Biochemist: Which surface does this minibinder cover on its target, a response regulator receiver domain-containing protein from Halobacteria?

Target: MTTQSGRPENLLVVEDNPGDSRLIEEGFREANSEATLHVVSTGEEALDFVHLRGEYEAAPEPDLILLDWNLPAMDGERLLSELQAAYEDVPVAIMTGSQATEAAIRSVAPDADAYLTKPTEPTAYVDLVRSIY

Starting binder: PRNFFASPEERRGFAKKSFRHFYRVLAGGREPTDEQVEEMFAEIERNGFARPIIEVVRDYLAR

Predicted complex (target, then binder):
Amino acid sequence: MTTQSGRPENLLVVEDNPGDSRLIEEGFREANSEATLHVVSTGEEALDFVHLRGEYEAAPEPDLILLDWNLPAMDGERLLSELQAAYEDVPVAIMTGSQATEAAIRSVAPDADAYLTKPTEPTAYVDLVRSIY
Amino acid sequence: PRNFFASPEERRGFAKKSFRHFYRVLAGGREPTDEQVEEMFAEIERNGFARPIIEVVRDYLAR
Repeated sequence: MTTQSGRPENLLVVEDNPGDSRLIEEGFREANSEATLHVVSTGEEALDFVHLRGEYEAAPEPDLILLDWNLPAMDGERLLSELQAAYEDVPVAIMTGSQATEAAIRSVAPDADAYLTKPTEPTAYVDLVRSIY
Repeated sequence: PRNFFASPEERRGFAKKSFRHFYRVLAGGREPTDEQVEEMFAEIERNGFARPIIEVVRDYLAR
């Protein structure tokens, strides 16, 4: 068991689109070069990460979870519930591709800590990151 | 630029949860009091959310 004052931040990013995950990574780099992003591309991997299973057995506690809502092959409501149950004090922000979809997500899954629309301009990702970090 | 939070209340709740988390991590597992959370959030909001919350917590704990 190790406690480190001033440890680097660990952010879990659940995003299956590699273009979007790269934009998020660049945004975090510009906002805070000390943060470590842990990118997983499926809901199953996200659950393995927070439950320290398989290749993720040494995964750190995340400081923030960014959850892309549009993941294939998994119920987003269930995934959100399980992530929040695993780390009750860690904020979870849902990311979506449009404001219309954001409103629909709030209606069916109201318990996330934030609901954010992905910017259309790549250069705005640093601002998205700064708003939640 | 676009507002990424739907409301000030959502931003406040997210920031307070983030603050509690970073405080616990950086203070060796100790929880902040509700008064500390409110005091620090008021400072964050007064400064326009200009700094990452972890940095604000670090400065608080270094005092």

Structural biologist: It covers the target's last strand and helix, plus neighbouring acidic loops. The structures and outcomes here are all model predictions, untested by experiment. Each round makes one substitution in the best binder so far, the template.

Biochemist: Glu10, in the binder's first helix, forms a salt bridge with target Arg106 and touches Ala114. What does Glu10Lys do to binding?

Structural biologist: It is predicted to erode it severely, leaving no reliable pose. Reversing the charge probably turns attraction to Arg106 into repulsion.

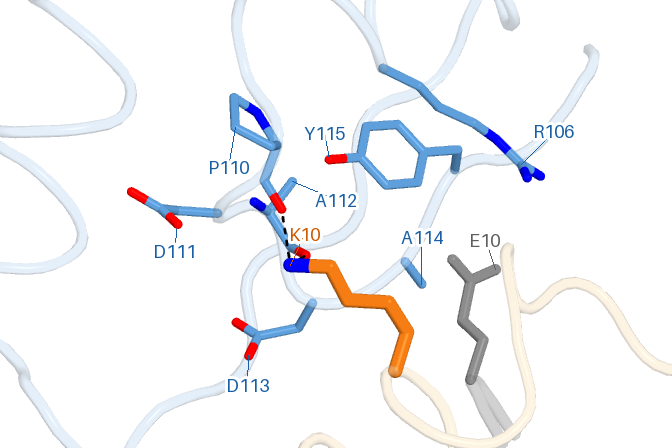
Glu10Lys near target Arg106 and Ala114, with the old side chain gray, the new one orange and target residues blue. Only one of the repeated predictions is pictured each time, with dashes for its possible hydrogen bonds; the text follows the consensus of the predictions, so the two can differ.

Biochemist: Phe5, in the binder's opening loop, rests against target Ala114, Ser131 and Ile132. Would Phe5Met strengthen binding?

Structural biologist: No, predicted binding stays about the same, so Phe5 remains. Methionine still reaches Ala114 and Ile132, suggesting that a flexible hydrophobic chain can replace the ring.

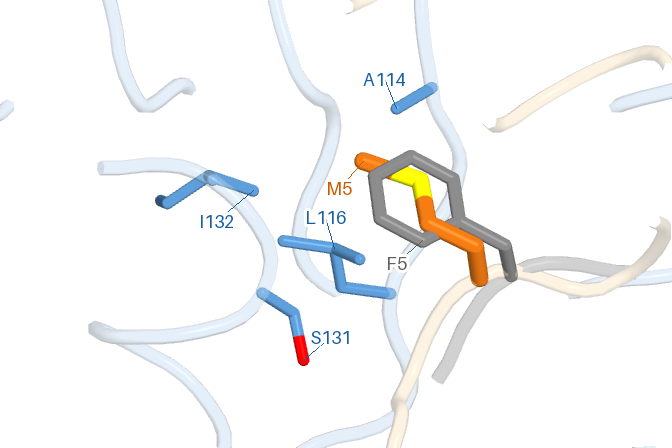
Phe5Met with target Ala114, Leu116, Ser131 and Ile132.

Biochemist: Does Phe5Arg, at that same patch, outperform the template?

Structural biologist: No, it falls far short in the predictions, with no dependable pose. This largely nonpolar patch probably cannot accommodate a charge.

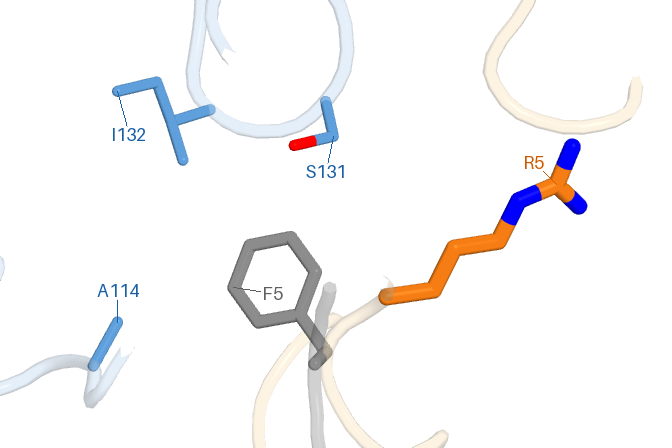
Phe5Arg laid onto the template's pose, beside target Ala114, Ser131 and Ile132.

Biochemist: Lys17, in the first helix, pairs with target Asp113, hydrogen-bonds to Glu88's backbone and lies along Asp89, Val90 and Pro91. Does Lys17Tyr help or hurt?

Structural biologist: It hurts badly in the model, which finds no convincing placement. Tyrosine lacks the charge and flexibility that seem to suit this acidic site.

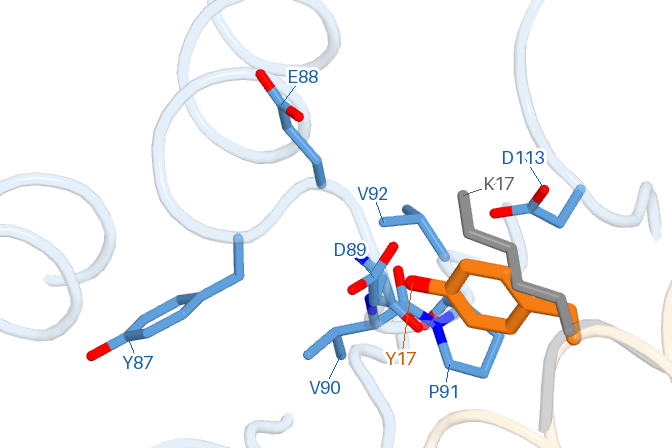
Lys17Tyr laid onto the template's pose, near target Glu88, Asp89, Pro91 and Asp113.

Biochemist: One helical turn along, His21 hydrogen-bonds to target Asp63. How does His21Arg change affinity?

Structural biologist: It raises predicted affinity and becomes the template. Arginine forms salt bridges with the target's Glu61, Asp63 and Asp89, hydrogen-bonds to Pro62's backbone and touches Val90 and Pro91. Its reach and charge probably let it join both acidic loops. Binder Phe22 and Ile54 also gain contact with target Tyr133.

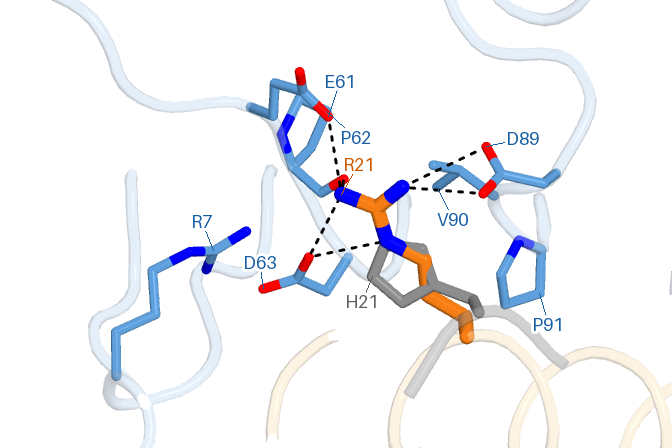
His21Arg among target Glu61, Pro62, Asp63 and Asp89.

Biochemist: Phe4, in the opening loop, sits against target Pro119, Asp127 and Leu128. Would Phe4Pro be a step backward?

Structural biologist: Yes, predicted binding worsens. Proline touches the target's Leu116, Leu128 and Ser131 but loses Pro119 and Asp127, and binder Arg2 loses its salt bridge to target Glu121. The small, rigid ring presumably cannot span this patch.

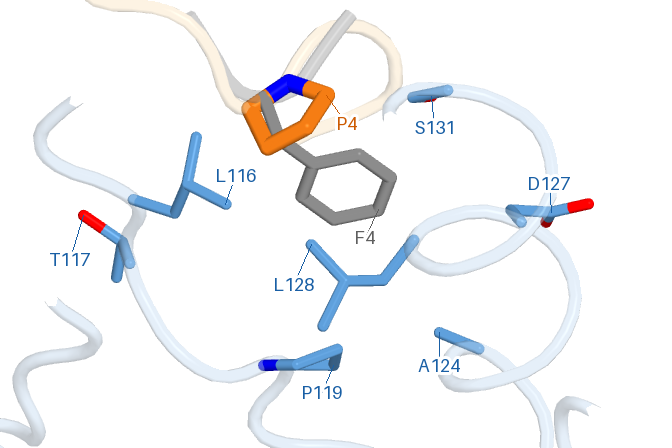
Phe4Pro with target Leu116, Pro119, Asp127 and Leu128.

Biochemist: Ile54, in the third helix, touches target Glu9 and Tyr133, sharing a backbone hydrogen bond with the latter. What is the effect of Ile54Val?

Structural biologist: It boosts predicted binding and is carried forward. Valine gives up Glu9 but keeps both Tyr133 interactions, while binder Ile53 gains contact with target Ile132. A smaller side chain may let this helix settle better.

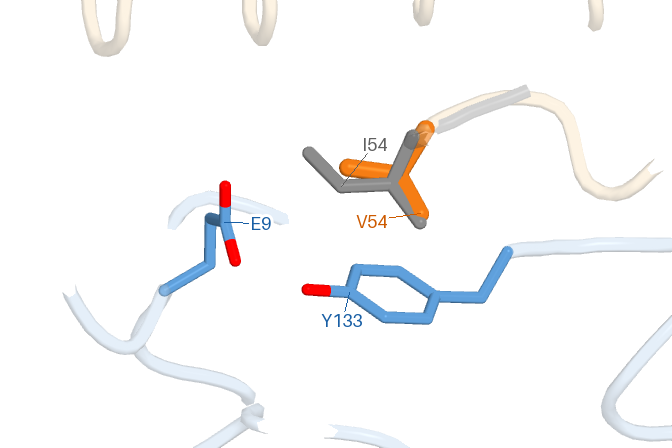
Ile54Val beside target Glu9 and Tyr133.

Biochemist: Arg21 bridges three target carboxylates. If the binder carried Arg21Trp, would it bind more strongly?

Structural biologist: No, it is expected to weaken greatly. Tryptophan hydrogen-bonds to target Asp63 and touches Asp89 and Val90, but all three salt bridges go, as does binder Val54's backbone bond. Bulk apparently cannot replace charge here.

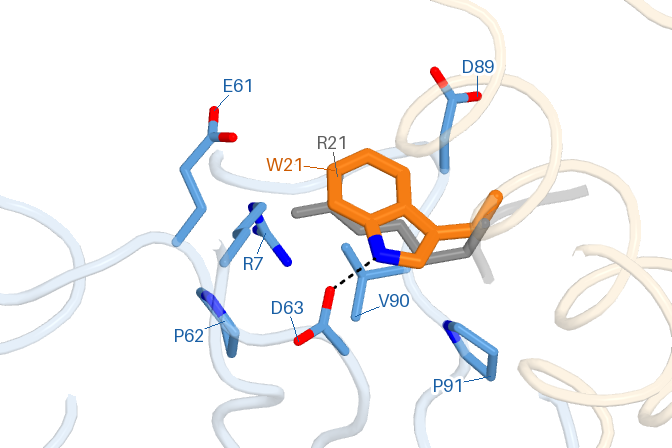
Arg21Trp among target Glu61, Asp63, Asp89 and Val90.

Biochemist: Ser18, in the first helix, only grazes target Pro91. Is it fair to say Ser18Val beats the template?

Structural biologist: No, it is predicted to underperform. Valine makes fuller contact with Pro91, but binder Ile53 loses target Ile132 and Val54 loses its backbone bond. The branched side chain may nudge the binder out of position.

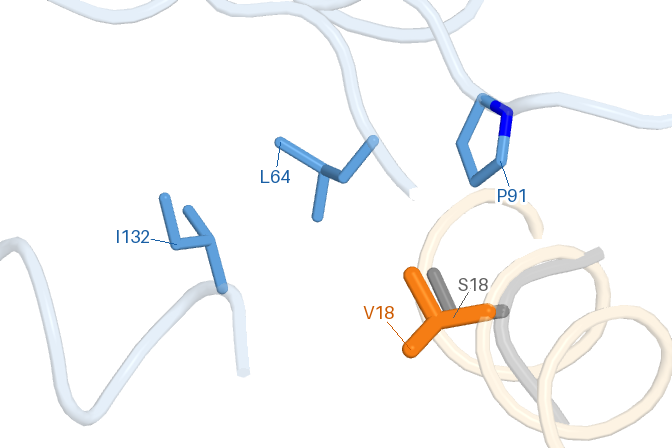
Ser18Val near target Leu64, Pro91 and Ile132.

Biochemist: Phe5 now contacts target Ala114, Leu116 and Ser131. Does Phe5Leu help or hurt?

Structural biologist: Neither, by prediction, and phenylalanine stays. Leucine only brushes those residues and Ile132. As with methionine, nonpolar character seems to matter more than exact shape.

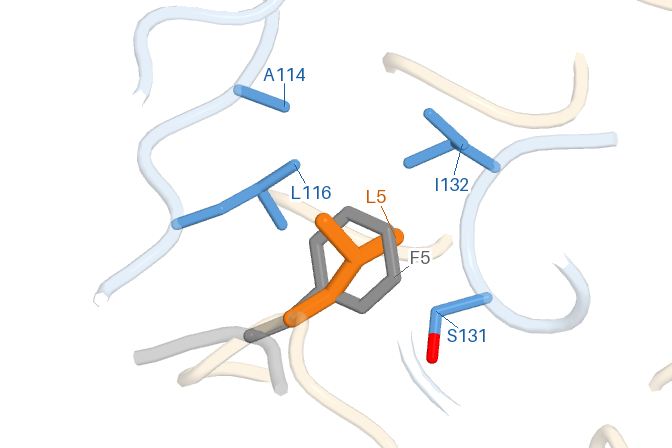
Phe5Leu with target Ala114, Leu116, Ser131 and Ile132.

Biochemist: Leu61, in the binder's third helix, has no lasting target contact. How does Leu61Met affect affinity?

Structural biologist: Computed affinity is essentially unchanged, and so is the template. Methionine makes no stable contact either, which likely explains it.

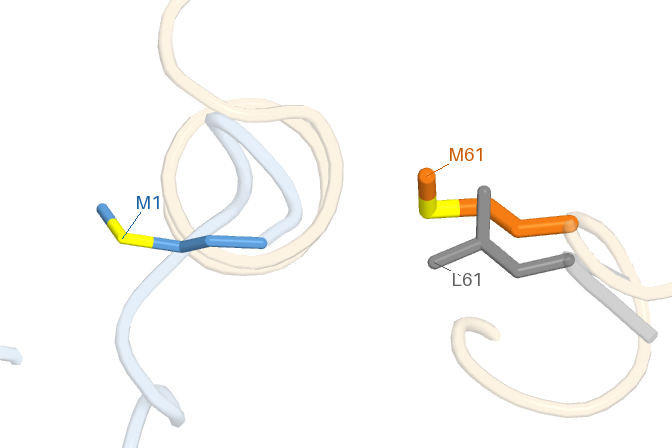
Leu61Met with target Met1.

Biochemist: Arg21 still ties the target's acidic loops together. With Val54 in place, would Arg21His set the binder back?

Structural biologist: Yes, modelled binding declines. Histidine reaches only target Asp63, and binder Val54's backbone bond disappears. This reversal supports the inference that the site favors a long, positive side chain.

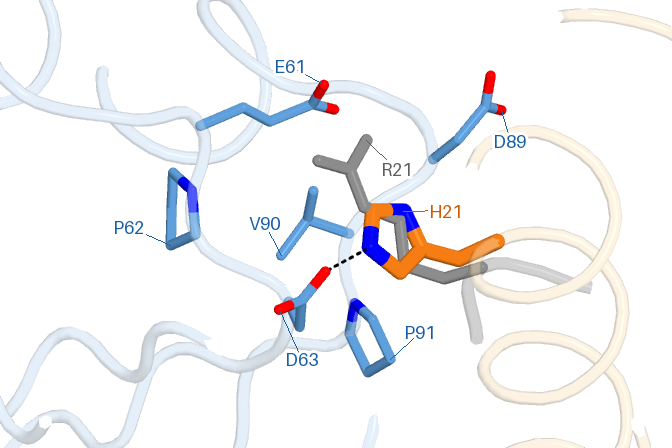
Arg21His among target Glu61, Asp63 and Asp89.

Biochemist: Next door, Phe22 leans on target Asp63 and Tyr133. How does Phe22Asn alter binding?

Structural biologist: It erodes predicted binding. Asparagine hydrogen-bonds to target Glu9 but loses both old contacts, and binder Val54's backbone bond goes too. The ring probably supplies packing that a small amide cannot.

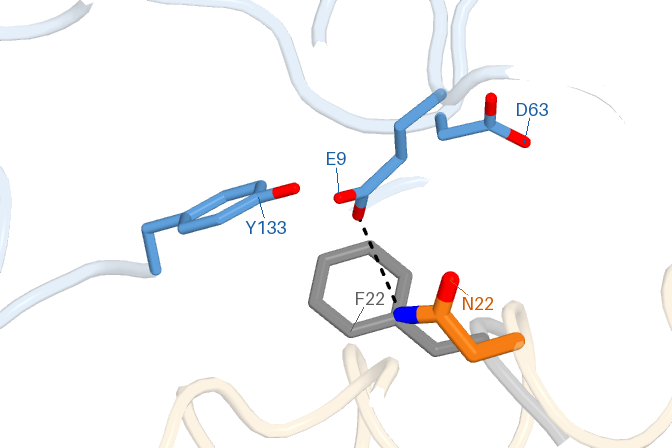
Phe22Asn with target Glu9, Asp63 and Tyr133.

Biochemist: Pro52, in the loop before the third helix, just skims target Arg130 and Tyr133. Would Pro52Gln make binding stronger?

Structural biologist: Yes, it is predicted to, and this becomes the template. Glutamine lies against both residues, and binder Phe22 gains contact with target Glu9. Extra reach or a freer backbone could be responsible.

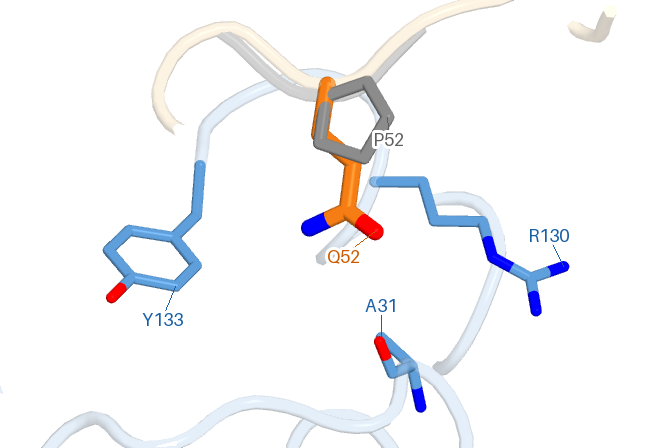
Pro52Gln near target Ala31, Arg130 and Tyr133.

Biochemist: Glu10 still pairs with target Arg106 and touches Ala114. Does Glu10Leu outperform the template?

Structural biologist: No, it is predicted to do far worse, without a trustworthy pose. Since neutral leucine fares badly just as lysine does, losing the salt bridge is probably damaging in itself.

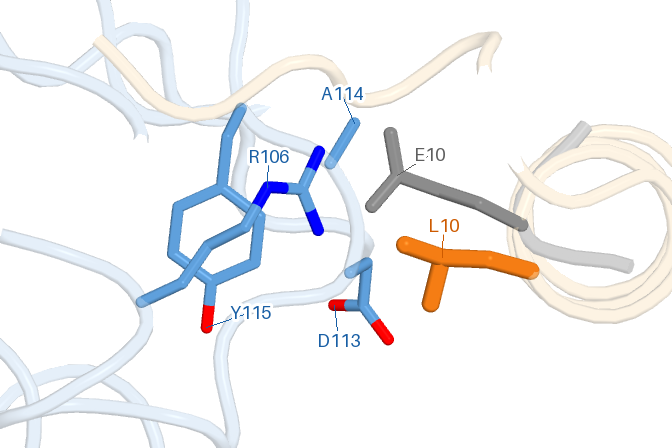
Glu10Leu laid onto the template's pose, near target Arg106 and Ala114.

Biochemist: Val54 touches target Tyr133 and bonds to it through the backbone. Is Val54Ser a help or a hindrance?

Structural biologist: Neither in the model, so valine stays. Serine keeps both interactions and adds a hydrogen bond to Tyr133's backbone. That bond may offset lost nonpolar surface, or a small side chain may simply suffice.

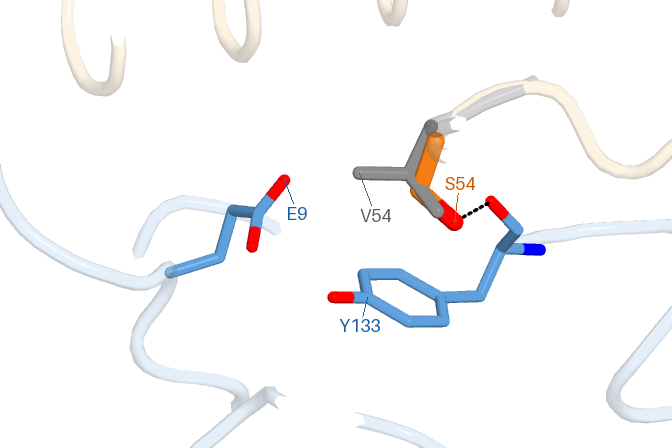
Val54Ser beside target Glu9 and Tyr133.

Biochemist: Ala6, in the opening loop, makes only glancing contact with target Glu102 and Arg106. What does Ala6Pro do to affinity?

Structural biologist: It sharply lowers predicted affinity. The binder adopts a different pose, with proline against target Pro110. Proline may distort the loop carrying Phe4 and Phe5, though the contacts do not establish that.

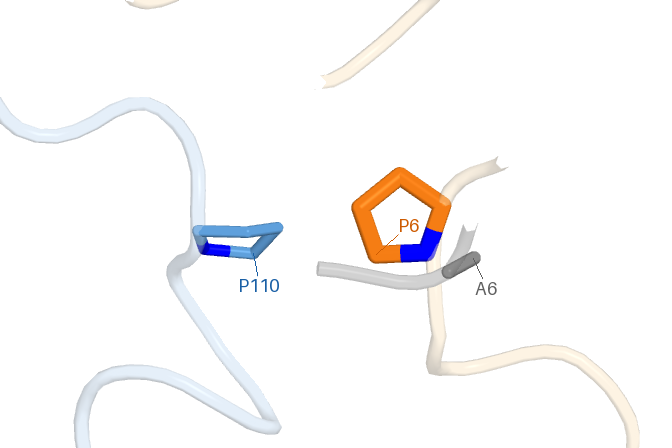
Ala6Pro near target Pro110, with the old binder laid onto the new pose.

Biochemist: Which design comes out best?

Structural biologist: The one carrying His21Arg, Ile54Val and Pro52Gln, which is predicted to bind far better than the starting binder, with a confidently modelled interface.

Final binder: PRNFFASPEERRGFAKKSFRRFYRVLAGGREPTDEQVEEMFAEIERNGFARQIVEVVRDYLAR

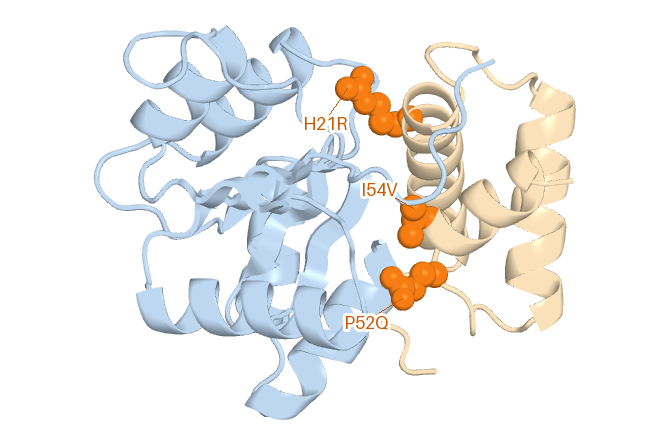
The final complex, with the target pale blue, the binder pale orange and side chains that differ from the start as orange spheres.

Biochemist: So what does this target want from a binder?

Structural biologist: The predictions favor matched charges along the binder's first helix: Glu10 facing target Arg106, Lys17 facing Asp113, and Arg21 reaching Glu61, Asp63 and Asp89. They also favor a large ring at binder position 4, a nonpolar residue at 5 and phenylalanine at 22. Binder Phe14 sits centrally, against target Leu64, Pro91 and Ile132, though no round varies it.

Near target Tyr133, they favor glutamine at binder position 52 and valine or serine at 54. The backbone bond from 54 looks worth preserving, since several variants with weaker predicted binding lose it. They argue against removing the charges at binder positions 10, 17 or 21, and against arginine at 5, valine at 18, asparagine at 22 and proline at 4 or 6.